Side-chain edits in a minibinder against a Lactobacillales transcriptional regulator

The target was a transcriptional regulatory protein from Lactobacillales, possibly a single domain of it.

Target sequence: AATNILIVEDDPMVQFIHRNYLEKIGTFDTIYSSETIADAKKLLASRSIQLVLLAIRLKDGNGIDFLTDLRRTKQTVDVILITAANEVNIVNDALHLGVIDYLIKPFTLERFEKSIQRYRTK

Starting minibinder, 89 residues: QGIREKAKRFLARALDEAEREGSPAPVEFVMKLARMFSRGVAEVKARPELTEEEADAILERVLARLQSLFARYIEEFRRRGGKAPKGKD

Co-folded model of the target and the binder:
Amino acid sequence: AATNILIVEDDPMVQFIHRNYLEKIGTFDTIYSSETIADAKKLLASRSIQLVLLAIRLKDGNGIDFLTDLRRTKQTVDVILITAANEVNIVNDALHLGVIDYLIKPFTLERFEKSIQRYRTK
Amino acid sequence: QGIREKAKRFLARALDEAEREGSPAPVEFVMKLARMFSRGVAEVKARPELTEEEADAILERVLARLQSLFARYIEEFRRRGGKAPKGKD
């Protein structure tokens, strides 16, 4: 079965690094990328996506607000939050929205693999 | 071909090397380098008076500096027995 992933991250070089990690783990079919919430919404509406790597701060809004909207409209896509160390309090408030894990950037490949394994064994 | 692709190739190689060190500090440093390049891109985009050639030249210099910074960082990291070098952060 296909596992398609969406990376939502507004820094294109950081986005590339996350894509590189996913490629090293392997076994994903399509890795989509979005720099904005608006583009992420379009991709979720038009593509089959099973997992979203979601940054909290984005150029067109707050990733937590986006996640809230997804759950309000009954979108149950699995989410891993990508957060800065100074955003941990915001993440704690969002845990009730149903996320697989949260990663504090910067993170190593080993830490990222653990989050992917959580997704696969849920 | 383009400067952005050169930067991606550098970052991928640097990340591979950093991961082999077995410590999070070199990975953190590569992430800092990635953000520095992205800031350089944003800076040239914010200056419409620059020609494409001028913008590319600026980014080529940024990338060269990042390559030098990484080389010195990893050499010092290894020299110090796997401890992050003293430096500006």

The site combined a largely hydrophobic helical surface, including target M13, V14, F16, I17 and Y21, with the neighboring loop from K105 to T108 and the helical L109 just beyond it. The binder faced this site with its first two helices. All structures and effects described here were computed, and none was measured.

1. E28A, in binder helix 2, greatly improved predicted binding over the starting design. Both the glutamate and the alanine rested against P106 in the target loop. A proline ring offers no partner for a carboxylate, so alanine probably kept the contact without the cost of holding a charge against a nonpolar surface. The edit was carried forward.

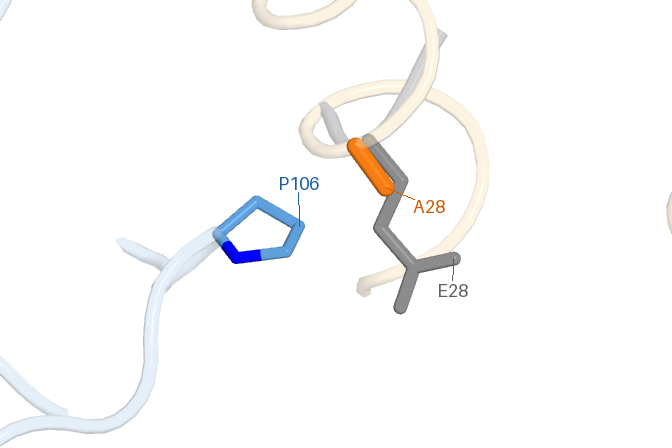
E28A beside target P106, with the old side chain in gray, the new one in orange and the target in blue. Dashes in these pictures mark polar contacts in a single prediction; the text counts only contacts that most of the models share.

2. When the binder took on V41L, its modelled engagement with the target was enhanced. Valine at this helix 2 position had made no steady contact, whereas the longer leucine just reached target P12 and M13. Elsewhere, binder R4 gained contact with target M13, and binder S38 with target P12, so the benefit may have come from a closer fit across this patch. The edit was kept.

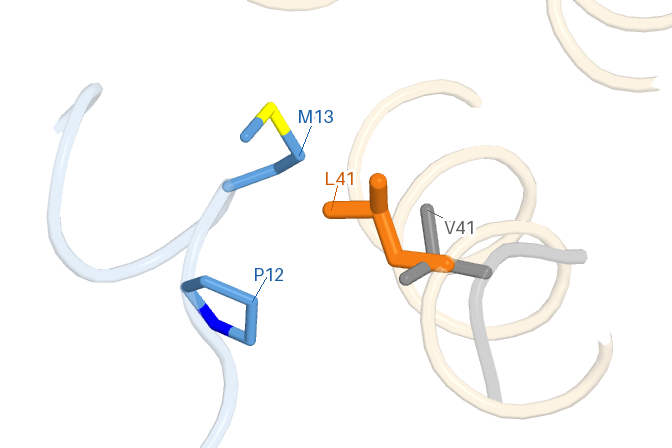
V41L shown with target P12 and M13.

3. The M31Y variant, set against the best design so far, was predicted to be a stronger binder. Methionine in helix 2 had lain against target I17 and P106. Tyrosine kept those contacts, added target V14 and K105, and formed a hydrogen bond with target H18, while binder E19 gained contact with target T108. The ring appeared to bridge the target's helix and loop, with a polar partner available for its hydroxyl. M31Y joined E28A and V41L.

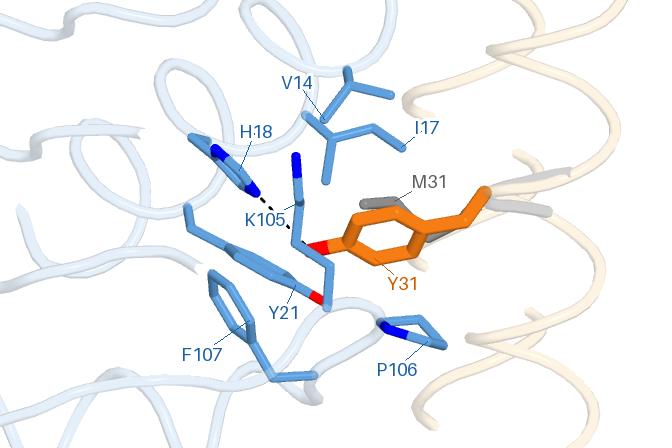
M31Y among target V14, I17, H18, K105 and P106.

4. Within the binder, E19L did not appreciably alter predicted affinity. The helix 1 glutamate had hydrogen-bonded to target Y21 and the L109 backbone, and had touched T108 and L109. Leucine gave up the hydrogen bonds but lay against target Y21, K24 and L109, and binder L15 met target N20. New packing may have offset the lost polar interactions. E19 was retained.

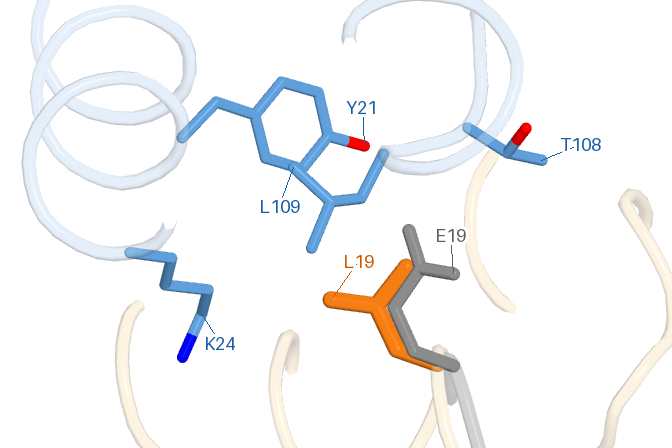
E19L shown with target Y21, K24, T108 and L109.

5. For the binder carrying A12S, computed association was on par with the best design so far. Serine preserved this helix 1 position's contact with target F16 and added a hydrogen bond to target N20. Such a bond can bring little when it merely replaces bonds to water. The edit was not kept.

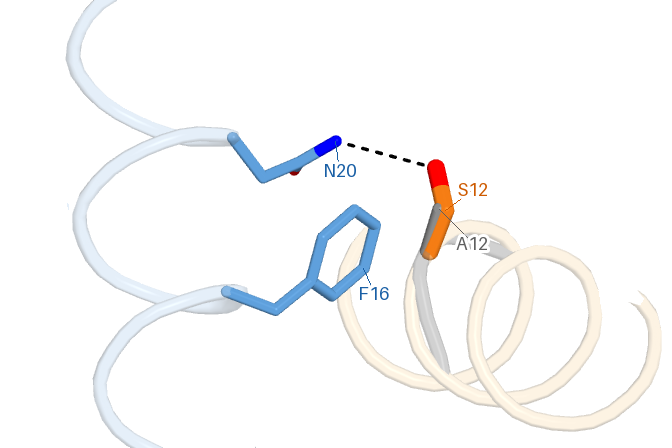
A12S beside target F16 and N20.

6. E19N left predicted binding essentially unchanged. Asparagine reproduced the glutamate's hydrogen bonds to target Y21 and the L109 backbone but lost the T108 contact, while binder L15 reached target I17. The bonds apparently did not require a negative charge. The binder kept E19.

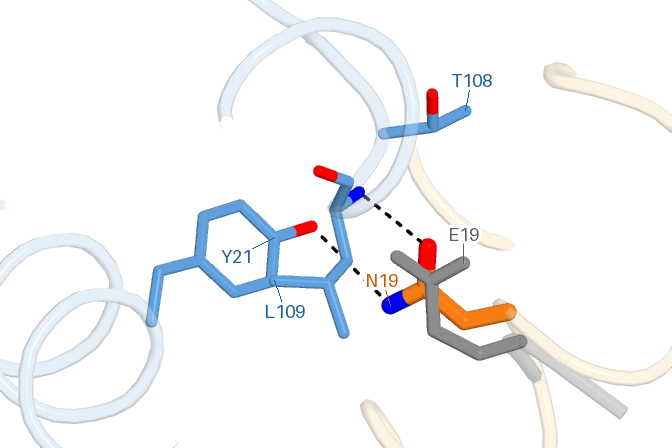
E19N shown with target Y21, T108 and L109.

7. With Y31W, the binder's engagement was expected to be preserved. Tryptophan retained the tyrosine's packing partners and also lay against target H18 and F107, with a hydrogen bond to the F107 backbone replacing the one to H18. Binder L15 also met target I17. Either aromatic ring seemed to suit this space, and tyrosine stayed.

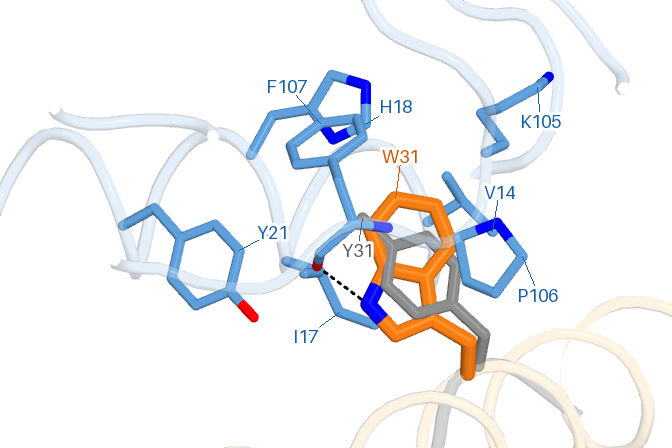
Y31W among target V14, I17, H18, K105, P106 and F107.

8. The R4E variant was modelled as a binder equivalent to the best design so far. Arginine in helix 1 had only grazed target M13, and glutamate made fuller contact with it. Tolerance of a reversed charge suggested that electrostatics mattered little here. The edit was set aside.

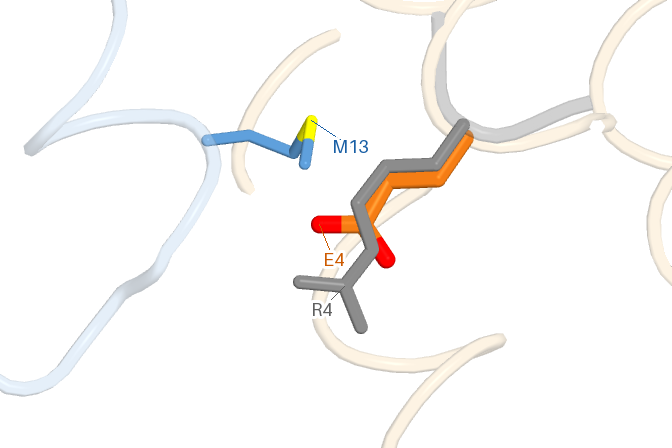
R4E beside target M13.

9. The A12V edit made no clear difference to computed affinity. Valine leaned on target F16 as alanine had, and its extra methyl groups found no new partner. Alanine remained.

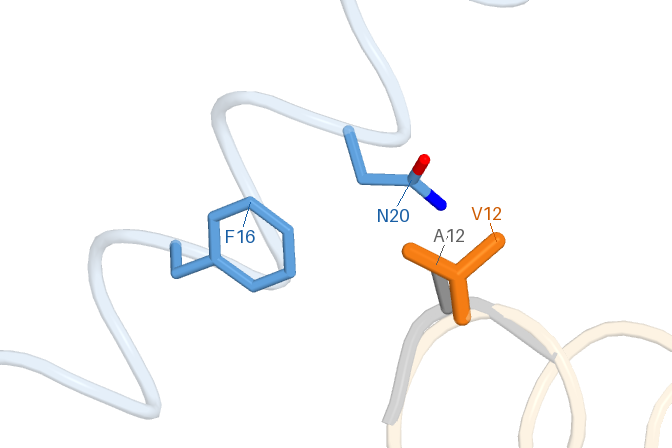
A12V shown with target F16 and N20.

10. For the binder carrying V30L, predicted association matched that of the best design so far. Both side chains only brushed target I17 from helix 2. Binder L11 and L15 gained contact with that isoleucine, but L15 lost contact with target Y21, which suggested that packing had shifted without net benefit. V30 was retained.

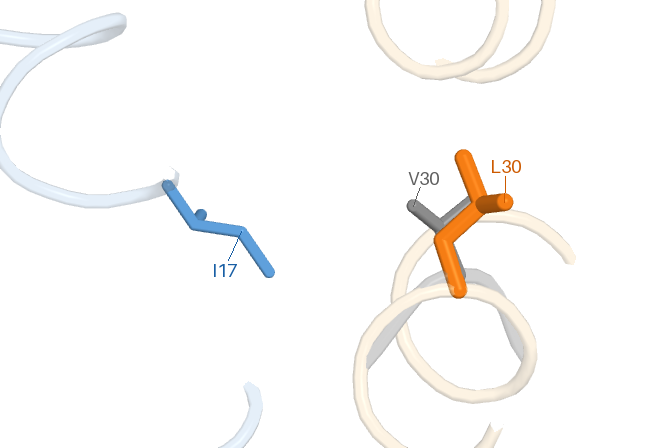
V30L beside target I17.

11. R35K left modelled binding about the same. Arginine in helix 2 had made glancing contact with target D11 and V14, whereas lysine settled against V14 alone. The edit conserved the positive charge and apparently disturbed nothing important. It was not carried forward.

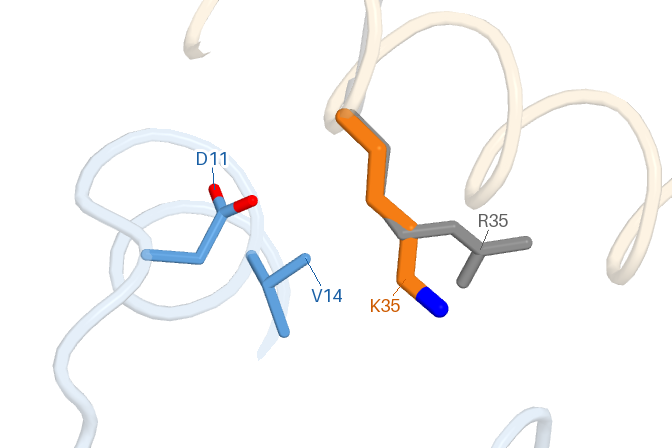
R35K shown with target D11 and V14.

12. When the binder took on D16Q, its predicted engagement was preserved. Aspartate in helix 1 had formed a salt bridge with target K24, which the neutral glutamine scarcely reached. The bridge may have contributed little, as is common when water competes for both charges. D16 stayed.

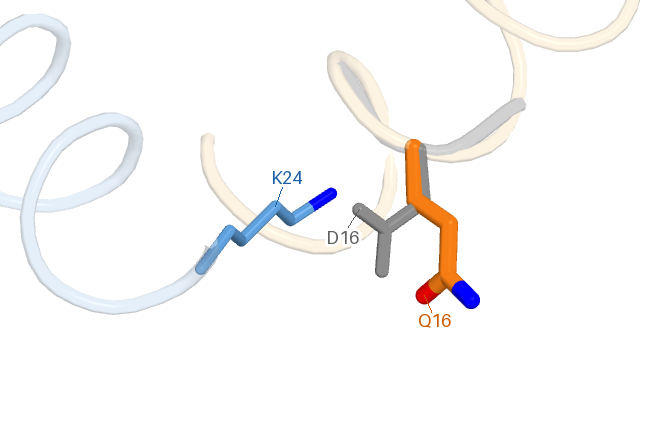
D16Q beside target K24.

13. The A12H variant was expected to bind about as well as the best design so far. Histidine, like alanine, sat against target F16. Together with serine and valine, this suggested that the position accepted varied side chains without rewarding size or polarity. The edit was dropped.

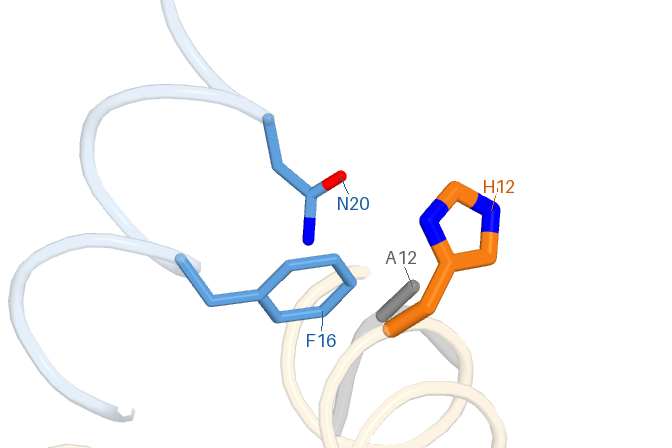
A12H shown with target F16 and N20.

14. Within the binder, D16A had no clear effect on modelled affinity. The salt bridge to target K24 again gave way to a marginal contact. Because alanine has no polar group to stand in for the aspartate, this strengthened the inference that the bridge was dispensable. The edit was not adopted.

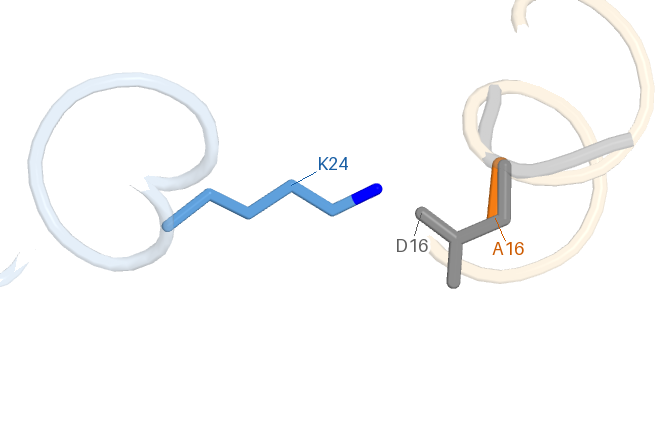
D16A beside target K24.

15. For the binder carrying Y31R, predicted association was strongly disfavored relative to the best design so far. Arginine lost the tyrosine's contacts with target V14, I17 and P106 and its hydrogen bond to H18. It touched only target K105, bringing like charges close together. Lost hydrophobic packing and repulsion probably both contributed, which would also fit the better showing of the neutral methionine and tryptophan. Y31 was retained.

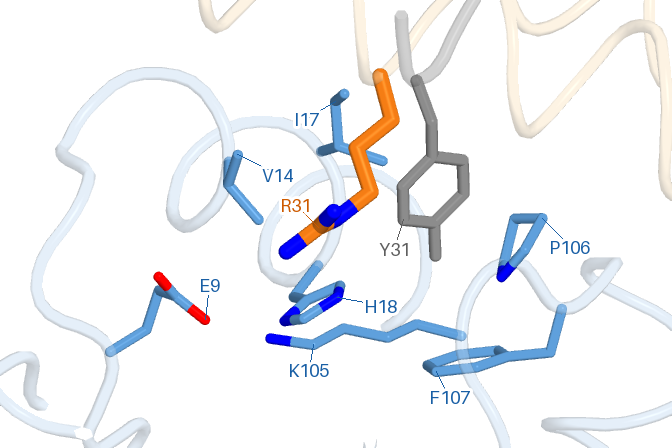
Y31R among target V14, I17, H18, K105 and P106.

16. P24I left computed binding roughly unchanged. Proline in helix 2 had skimmed target T108, whereas isoleucine lay against target P106 and F107. The contacts did not explain why this added packing brought no gain. P24 stayed.

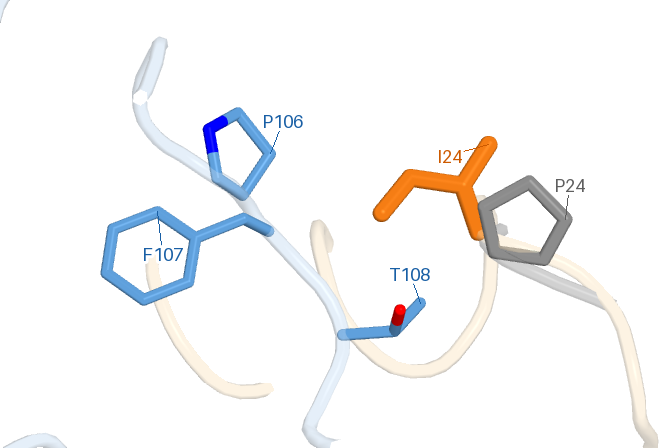
P24I shown with target P106, F107 and T108.

The best design overall came from step 3. It carried E28A, V41L and M31Y, had a confidently modelled interface, and was predicted to bind far better than the start.

Final sequence: QGIREKAKRFLARALDEAEREGSPAPVAFVYKLARMFSRGLAEVKARPELTEEEADAILERVLARLQSLFARYIEEFRRRGGKAPKGKD

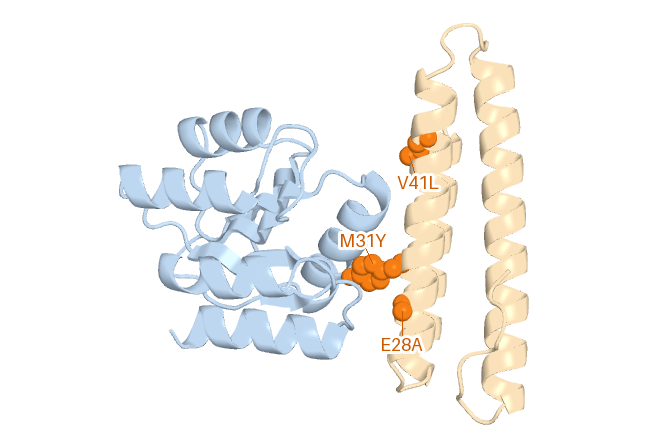
The final complex, with the target in pale blue, the binder in pale orange and the side chains changed by E28A, M31Y and V41L as orange spheres.

Against this target, the predictions favored a close, uncharged fit at three positions of binder helix 2. Position 31 did best with a large aromatic side chain able to hydrogen-bond, tyrosine or tryptophan, spanning target V14, I17, K105 and P106. Position 28 did much better with alanine than with glutamate against target P106, and position 41 favored leucine over the shorter valine near target M13.

The rest of the modelled interface included binder L11, A34 and F37 against target M13, binder K8 against F16, L15 against Y21, V27 against T108, and S38 hydrogen-bonded to D11. These positions were not edited, so their preferences remained untested. Binder positions 4, 12, 16, 19, 24, 30 and 35 tolerated the edits tried, even when a salt bridge or hydrogen bonds were lost. What the predictions chiefly argued against was charge beside target K105 and P106, in the form of glutamate at binder position 28 or arginine at position 31.